Designing a minibinder against a PadR family transcription regulator

The target is a bacterial protein with the N-terminal domain of the PadR transcription regulators, and the sequence here may cover just one domain. Its site is mostly helices and loops, with tyrosines set among charged side chains.

Target sequence: MASPDALRGHVDAMLLSVLADGPVHGYGAIERIRERSDGALDFPSGTVYPALKRLEGRGLIEGEWASSGRSKRVYRLTPAGTRALADERSDWAATSTVISRVLGAARA

The starting 71-residue minibinder: SPLSPAERRQLRLLKRSHRQLVREARRFPDSPRLQRLVRRARRAFAAGDHRALDELDFDAFVEIDELRRRR

Modelled complex:
């Protein structure tokens, strides 16, 4: 199982991906990553919150306060974020396919 | 408690994040911007002002990330 430290370089793409399911607050993004990874990736707020700030600063997500008056900032993908996610998915699919073939096809 | 299950989880995560922030901020005692953010976050925590706490903790973690990049 990959450690969260080994995958920290991919957290931005993971956040874009979980935000594609719809707007969610920062807690919810952490939970979506955890759920999609079957518990393998439980990133701390100290990793996720700076990443959300980076993504917001790049214009790939945007946040607003929830209309309910609760204390949570809700994030959503922008059109630029949707395009960036598509690029990330394409890049990862190509990379992981190549690596998996070298590692998996030659061993067993 | 009047909180929904989701709100209880959110509150637990917020408090966990605040404790982590306080621990990590000790590593940067000579960073006045960070220490001001942490003091304000502590006051918000004590007052039960969870919106302010969430915002202050977020900004403080961003500041810690910047300080780490410079070291």
């Amino acid at each position: 199982m990959a450690s969260p430290d080994a995958l920290r370089g991919h957290v931005d793409a993971m956040l874009l991906s979980v935000l594609a399911d719809g707007p969610v607050h920062g807690y919810g993004a952490i939970e979506r990553i955890r759920e999609r990874s079957d518990g393998a990736l439980d990133f701390p707020s100290g990793t996720v919150y700076p990443a959300l700030k980076r993504l917001e600063g790049r214009g790939l997500i945007e946040g607003e306060w929830a209309s309910s008056g609760r204390s949570k900032r809700v994030y959503r993908l922008t059109p630029a974020g949707t395009r960036a996610l598509a690029d990330e998915r394409s890049d990862w699919a190509a990379t992981s396919t190549v690596i998996s073939r070298v590692l998996g096809a030659a061993r067993a | 408690s009047p909180l929904s299950p989701a709100e209880r989880r959110q509150l637990r995560l917020l408090k966990r994040s605040h404790r982590q922030l306080v621990r990590e901020a000790r590593r940067f005692p000579d960073s006045p911007r960070l220490q001001r953010l942490v003091r304000r976050a502590r006051r918000a925590f004590a007052a039960g002002d969870h919106r302010a706490l969430d915002e202050l903790d977020f900004d403080a973690f961003v500041e810690i990330d910047e300080l780490r990049r410079r070291r």

All structures and binding changes here are computed, with no measurement to confirm them.

The binder meets the target with helix 1 (which includes positions 9 to 20 below) and helix 3 (positions 50 to 65). Each candidate is made from and compared with the running best, initially the starting design, and mutations always refer to the binder.

The first candidate is His50Tyr, at a helix 3 position with no lasting target contact. Predicted binding is essentially unchanged, so the histidine stays. The tyrosine only grazes target Ser71, probably too little to matter.

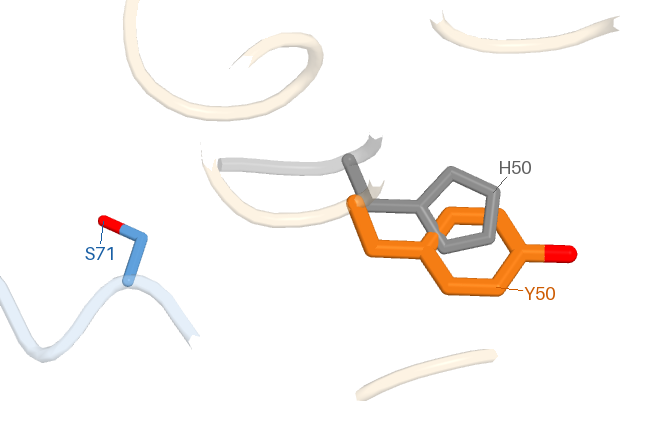
His50Tyr beside target Ser71, with the old side chain gray, the new one orange and target residues blue. Here and below, any dashes link polar atoms that lie close in one sampled model; a bond that most other predictions lack is treated as absent in the text.

Val62Lys replaces a helix 3 valine resting against target Lys53. The predicted loss is large, and no reliable pose emerges. Valine can lie along the hydrocarbon part of a lysine without any charge penalty, whereas a second lysine is likely to repel it.

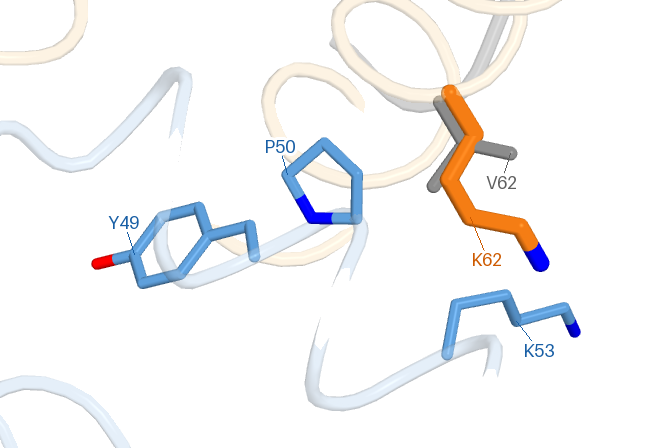
Val62Lys laid onto the earlier pose, with target Tyr49, Pro50 and Lys53.

Leu13Lys + Arg51Phe + Phe58Leu changes a leucine on target Tyr27, an arginine without a stable partner, and a ring against target Tyr49 and Leu52. Predicted binding is reduced, and the binder's placement becomes uncertain. Lost hydrophobic packing on both helices is plausible, but no mutation can be singled out.

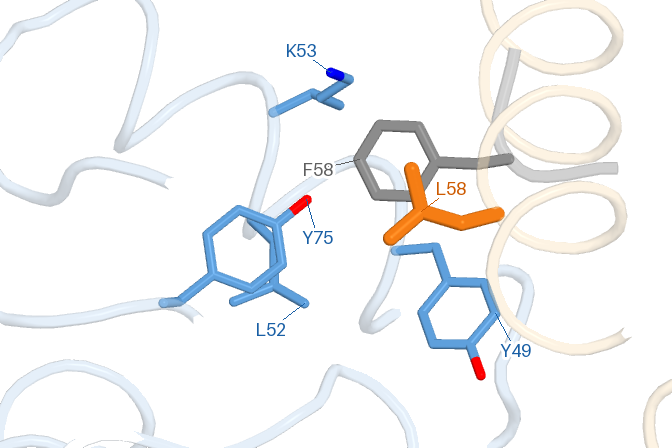
Phe58Leu with target Tyr49, Leu52, Lys53 and Tyr75.

Glu55Phe swaps out a helix 3 glutamate that has no consistent contact. The modelled interaction stays about as strong, and the mutation is not kept. The ring does lie against target Trp65, so an added contact need not bring a gain.

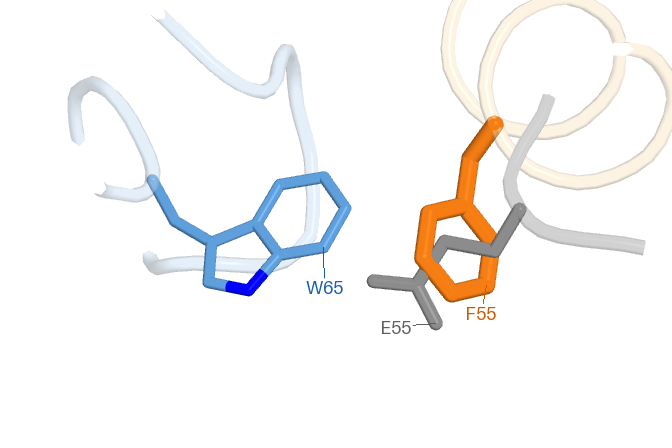
Glu55Phe with target Trp65.

Glu55Val puts a smaller hydrophobic residue at the same unengaged position. The predicted effect is neutral, leaving the running best as it is. Valine finds no partner, although binder Leu14 now meets target Tyr27, and binder Gln20 reaches target Pro44 and the Ser45 backbone.

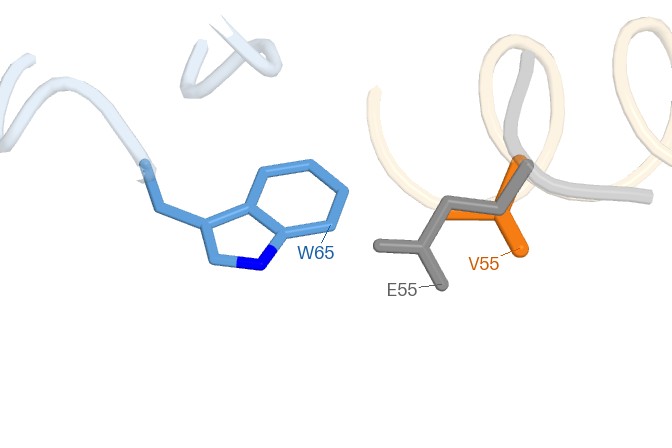
Glu55Val with target Trp65.

Phe58Lys changes only the helix 3 ring that leans on target Tyr49 and Leu52. This candidate is predicted to bind more weakly and cannot be placed with confidence. A flexible, charged chain is probably a poor substitute for a flat ring on this hydrophobic patch, especially with target Lys53 close by.

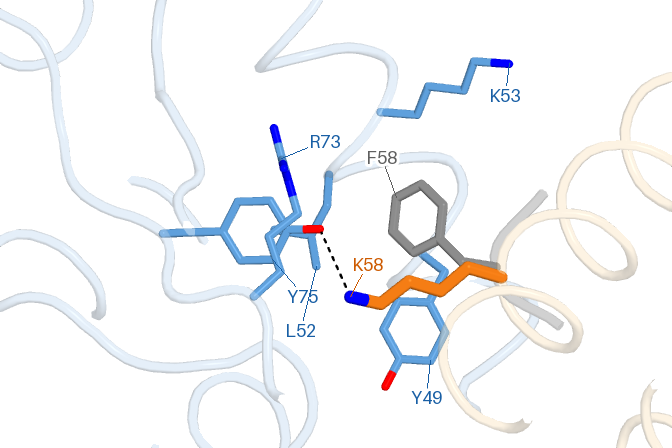
Phe58Lys with target Tyr49, Leu52, Lys53, Arg73 and Tyr75.

Asp54Leu removes a helix 3 aspartate that brushes target Tyr49 and Lys72. Predicted binding hardly moves, and the aspartate is retained. The candidate adopts another pose, with the leucine against target Tyr27, Pro44 and Ser45 and a backbone hydrogen bond to that serine, so this says little about leucine in the original arrangement.

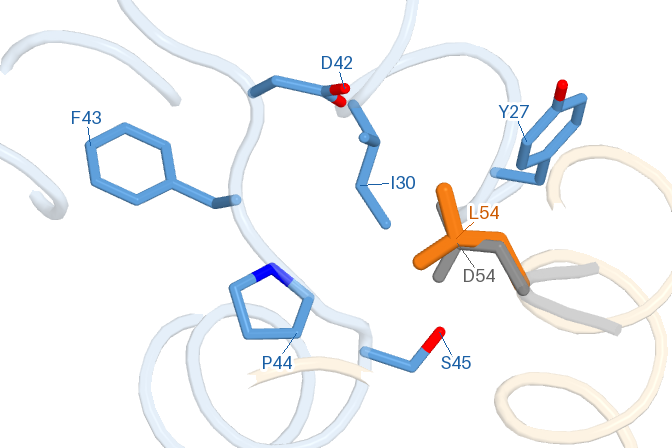
Asp54Leu with target Tyr27, Pro44 and Ser45, the old binder laid onto the new pose.

Asp65Asn neutralizes the helix 3 aspartate sitting on target Pro50. The modelled interaction gets much weaker, with no dependable pose. Since the shapes are similar, charge probably matters, perhaps because target Arg54 is nearby. The proline contact alone doesn't explain it.

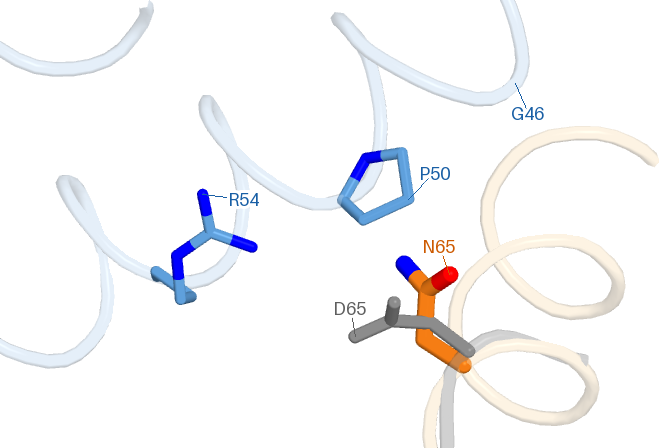
Asp65Asn laid onto the earlier pose, with target Gly46, Pro50 and Arg54.

Arg9Lys + Asp54Gln + Asp65Lys alters light contacts with target Tyr27 (from binder Arg9) and target Tyr49 and Lys72 (from binder Asp54), along with the aspartate on target Pro50. The predicted effect is strongly negative, and the pose is unresolved. Charge reversal at 65 is the natural suspect, though it isn't isolated.

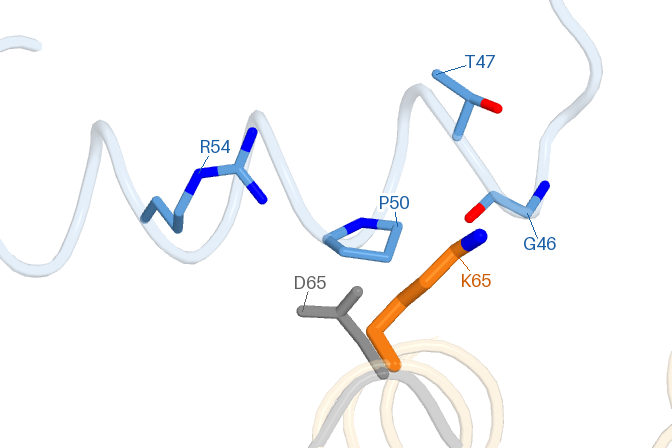
Asp65Lys laid onto the earlier pose, with target Gly46, Thr47, Pro50 and Arg54.

Asp65His offers target Pro50 a ring in place of the aspartate. The result is a large predicted loss, with no well-defined complex. Rings often pack well against proline, but histidine is bulkier and, like asparagine, lacks the negative charge, which again suggests that the carboxylate is what counts.

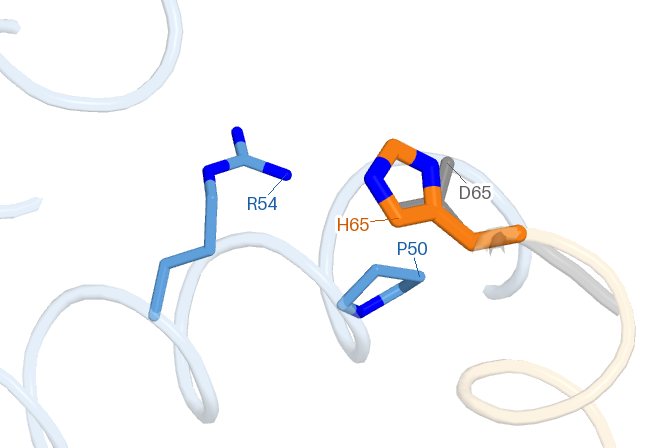
Asp65His laid onto the earlier pose, with target Pro50 and Arg54.

On helix 1, Ser17Lys replaces a serine that hydrogen bonds to target Ser45. Predicted binding is reduced, and the model gives no trustworthy arrangement. A serine has to be close to its partner to make that bond, so there may be too little room for a long, charged side chain.

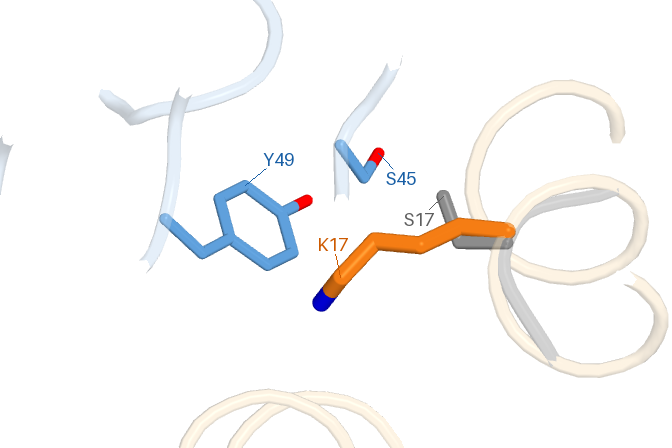
Ser17Lys laid onto the earlier pose, with target Ser45 and Tyr49.

Gln10Tyr + Phe58Met + Asp65Ile changes a glutamine skimming target Tyr27, the ring on target Tyr49 and Leu52, and the aspartate on target Pro50. It is predicted to bind far more weakly, and its contacts can't be read reliably. The blame can't be divided, but every candidate so far that gives up binder Asp65 has a large predicted loss.

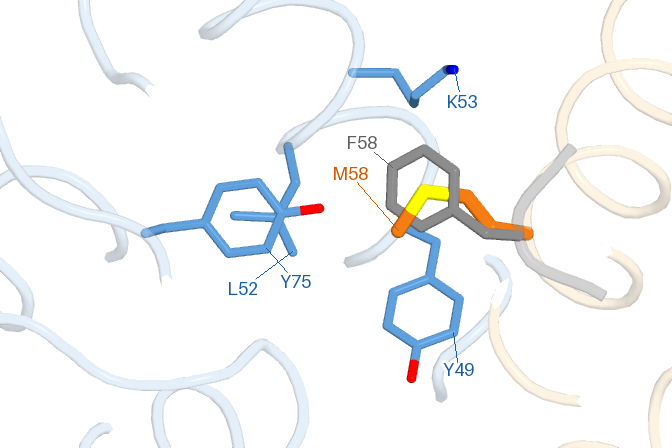
Phe58Met with target Tyr49, Leu52, Lys53 and Tyr75.

Arg51Tyr, still made on the starting design, replaces the helix 3 arginine that has no regular partner. Predicted binding is improved, and this becomes the running best. The tyrosine lies against Arg70 and Lys72 in a target loop, while binder Asp54 now rests on target Tyr27. The swap probably helps by removing a positive charge near a basic loop and giving those long side chains a flat surface to lie on.

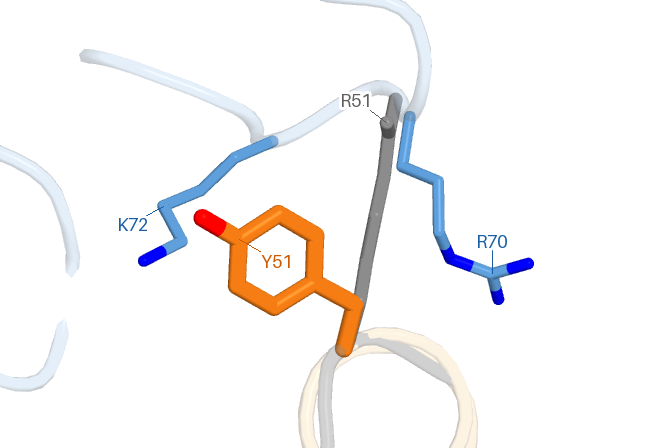
Arg51Tyr with target Arg70 and Lys72, the old binder laid onto the new pose.

Gln20Glu puts a charge on a helix 1 side chain in only faint contact with target Pro44, Ser45 and Gly46. The modelled interaction gets stronger, and the mutation joins Arg51Tyr in the running best. The glutamate settles against target Pro44 and Ser45, hydrogen bonding to the serine and to the backbone of Ser45 and Gly46. Those residues begin a target helix, where free backbone NH groups typically welcome a carboxylate, which likely explains the gain. Elsewhere, binder Phe58 picks up target Lys53, and binder Asp54 loses a hydrogen bond to target Tyr49.

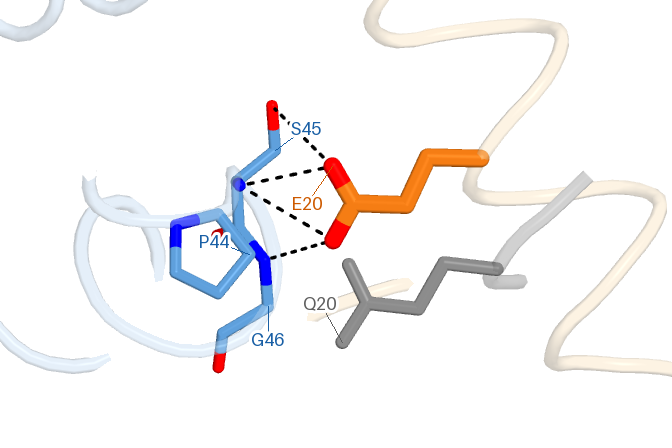
Gln20Glu with target Pro44, Ser45 and Gly46.

Phe58His changes the ring that now contacts target Tyr49, Leu52, Lys53 and Tyr75. The predicted effect is negative, so phenylalanine stays. Histidine keeps target Tyr49 and hydrogen bonds to Tyr75, but no longer packs against Leu52 or Lys53. The new bond apparently doesn't repay the hydrophobic contact that a smaller, more polar ring gives up.

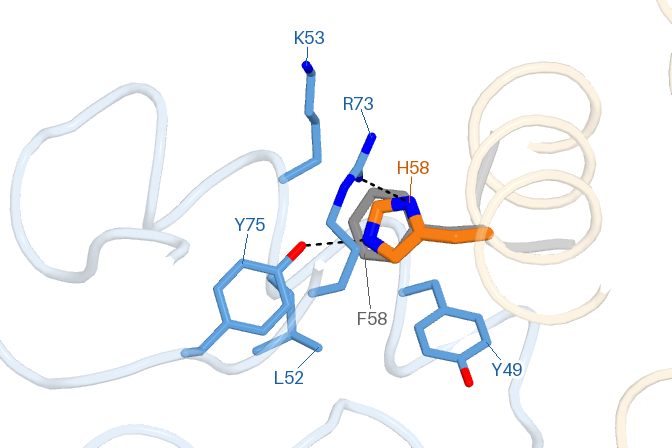
Phe58His with target Tyr49, Leu52, Lys53, Arg73 and Tyr75.

Glu55Asp shortens a glutamate that, in the running best, just reaches target Trp65. Predicted binding is about the same, and the candidate is set aside. The aspartate forms a salt bridge with target Arg73, but such pairs often add little on a surface, where both charges are already well solvated.

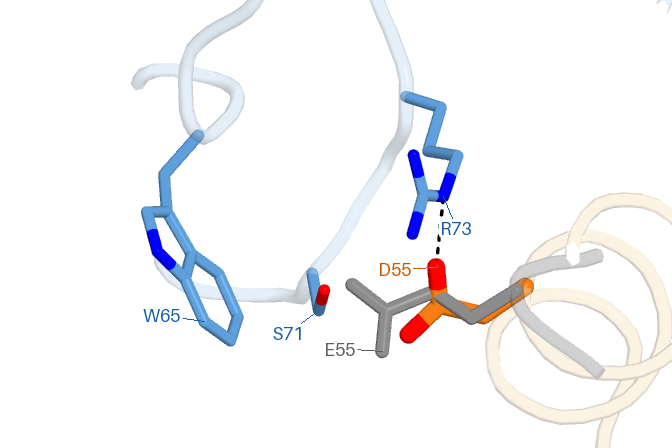
Glu55Asp with target Trp65, Ser71 and Arg73.

Leu13Thr + Ser17Gly + Glu55Asp combines that shortening near target Trp65 with two helix 1 mutations, at the leucine against target Tyr27 and Glu31 and the serine bonded to target Ser45. This candidate is predicted to bind more tightly, and all three mutations enter the running best. The threonine contacts target Tyr27 and Ile30 and hydrogen bonds to Glu31, while the glycine only brushes target Ser45. Binder Asp55 again pairs with target Arg73, and binder Asp54 regains its bond to target Tyr49. Because Glu55Asp alone is neutral, the helix 1 mutations probably contribute, though their effects can't be separated. Threonine may suit a partly polar patch, and glycine may let the helix sit closer.

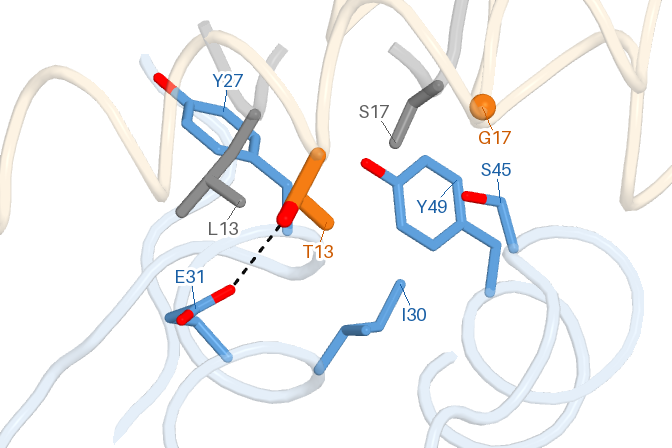
Leu13Thr and Ser17Gly with target Tyr27, Ile30, Glu31, Ser45 and Tyr49.

Glu20Asn + Tyr51Phe + Asp57Leu changes the glutamate bonded to the backbone of target Ser45 and Gly46, the tyrosine that lies on target Arg70 and Lys72 and now hydrogen bonds to the latter, and an aspartate grazing target Tyr49. The modelled interaction gets weaker, and none of these is kept. The asparagine makes no lasting contact, the phenylalanine retains only the packing against target Lys72, and the leucine rests on target Tyr49. Binder Thr13 also loses its packing against target Tyr27, and binder Asp55 and Asp59 lose their salt bridges to target Arg73. The missing hydrogen bonds at 20 and 51 are plausible causes, but neither is tested alone.

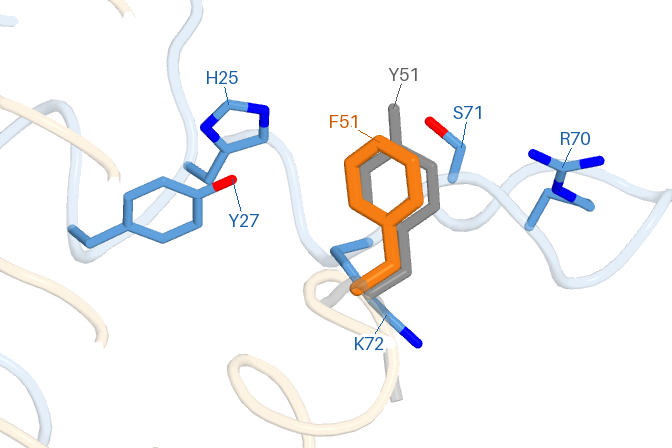
Tyr51Phe with target His25, Tyr27, Arg70, Ser71 and Lys72.

The overall best design carries Leu13Thr + Ser17Gly + Gln20Glu + Arg51Tyr + Glu55Asp. It shows a large predicted gain over the start, and its interface is modelled with confidence.

Its sequence: SPLSPAERRQLRTLKRGHRELVREARRFPDSPRLQRLVRRARRAFAAGDHYALDDLDFDAFVEIDELRRRR

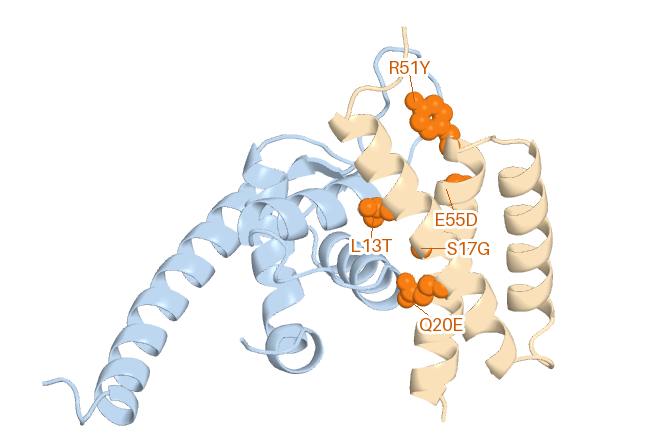
The whole final complex, with the target pale blue, the binder pale orange and the side chains that differ from the start as orange spheres.

On binder helix 3, the predictions favor a hydrophobic center with acidic residues around it. Phe58 lies against target Tyr49, Leu52, Lys53, Arg73 and Tyr75, and the unmutated Phe61 covers target Ser45, Gly46 and Tyr49. Beside target Lys53, valine at 62 is much preferred to lysine. Position 65 favors aspartate over both single replacements tried, and position 51 favors tyrosine against the target's Arg70 and Lys72 loop. Binder Asp55 and Asp59 pair with target Arg73, although position 55 tolerates quite different side chains.

On binder helix 1, the predictions favor glutamate at 20, where it can reach the backbone of target Ser45 and Gly46. Threonine at 13 and glycine at 17 are supported only as part of a combination. Binder Gln10 and Leu14 add packing around target Tyr27, while binder Arg9 pairs with target Glu31 and Glu35, and binder Arg16 with target Asp42.

The predictions argue against lysine at binder positions 17, 58 or 62, a more polar ring at 58, and giving up the negative charge at 65. Positive charge appears best placed on the part of helix 1 that faces the target's acidic residues, away from the lysines and arginines opposite helix 3.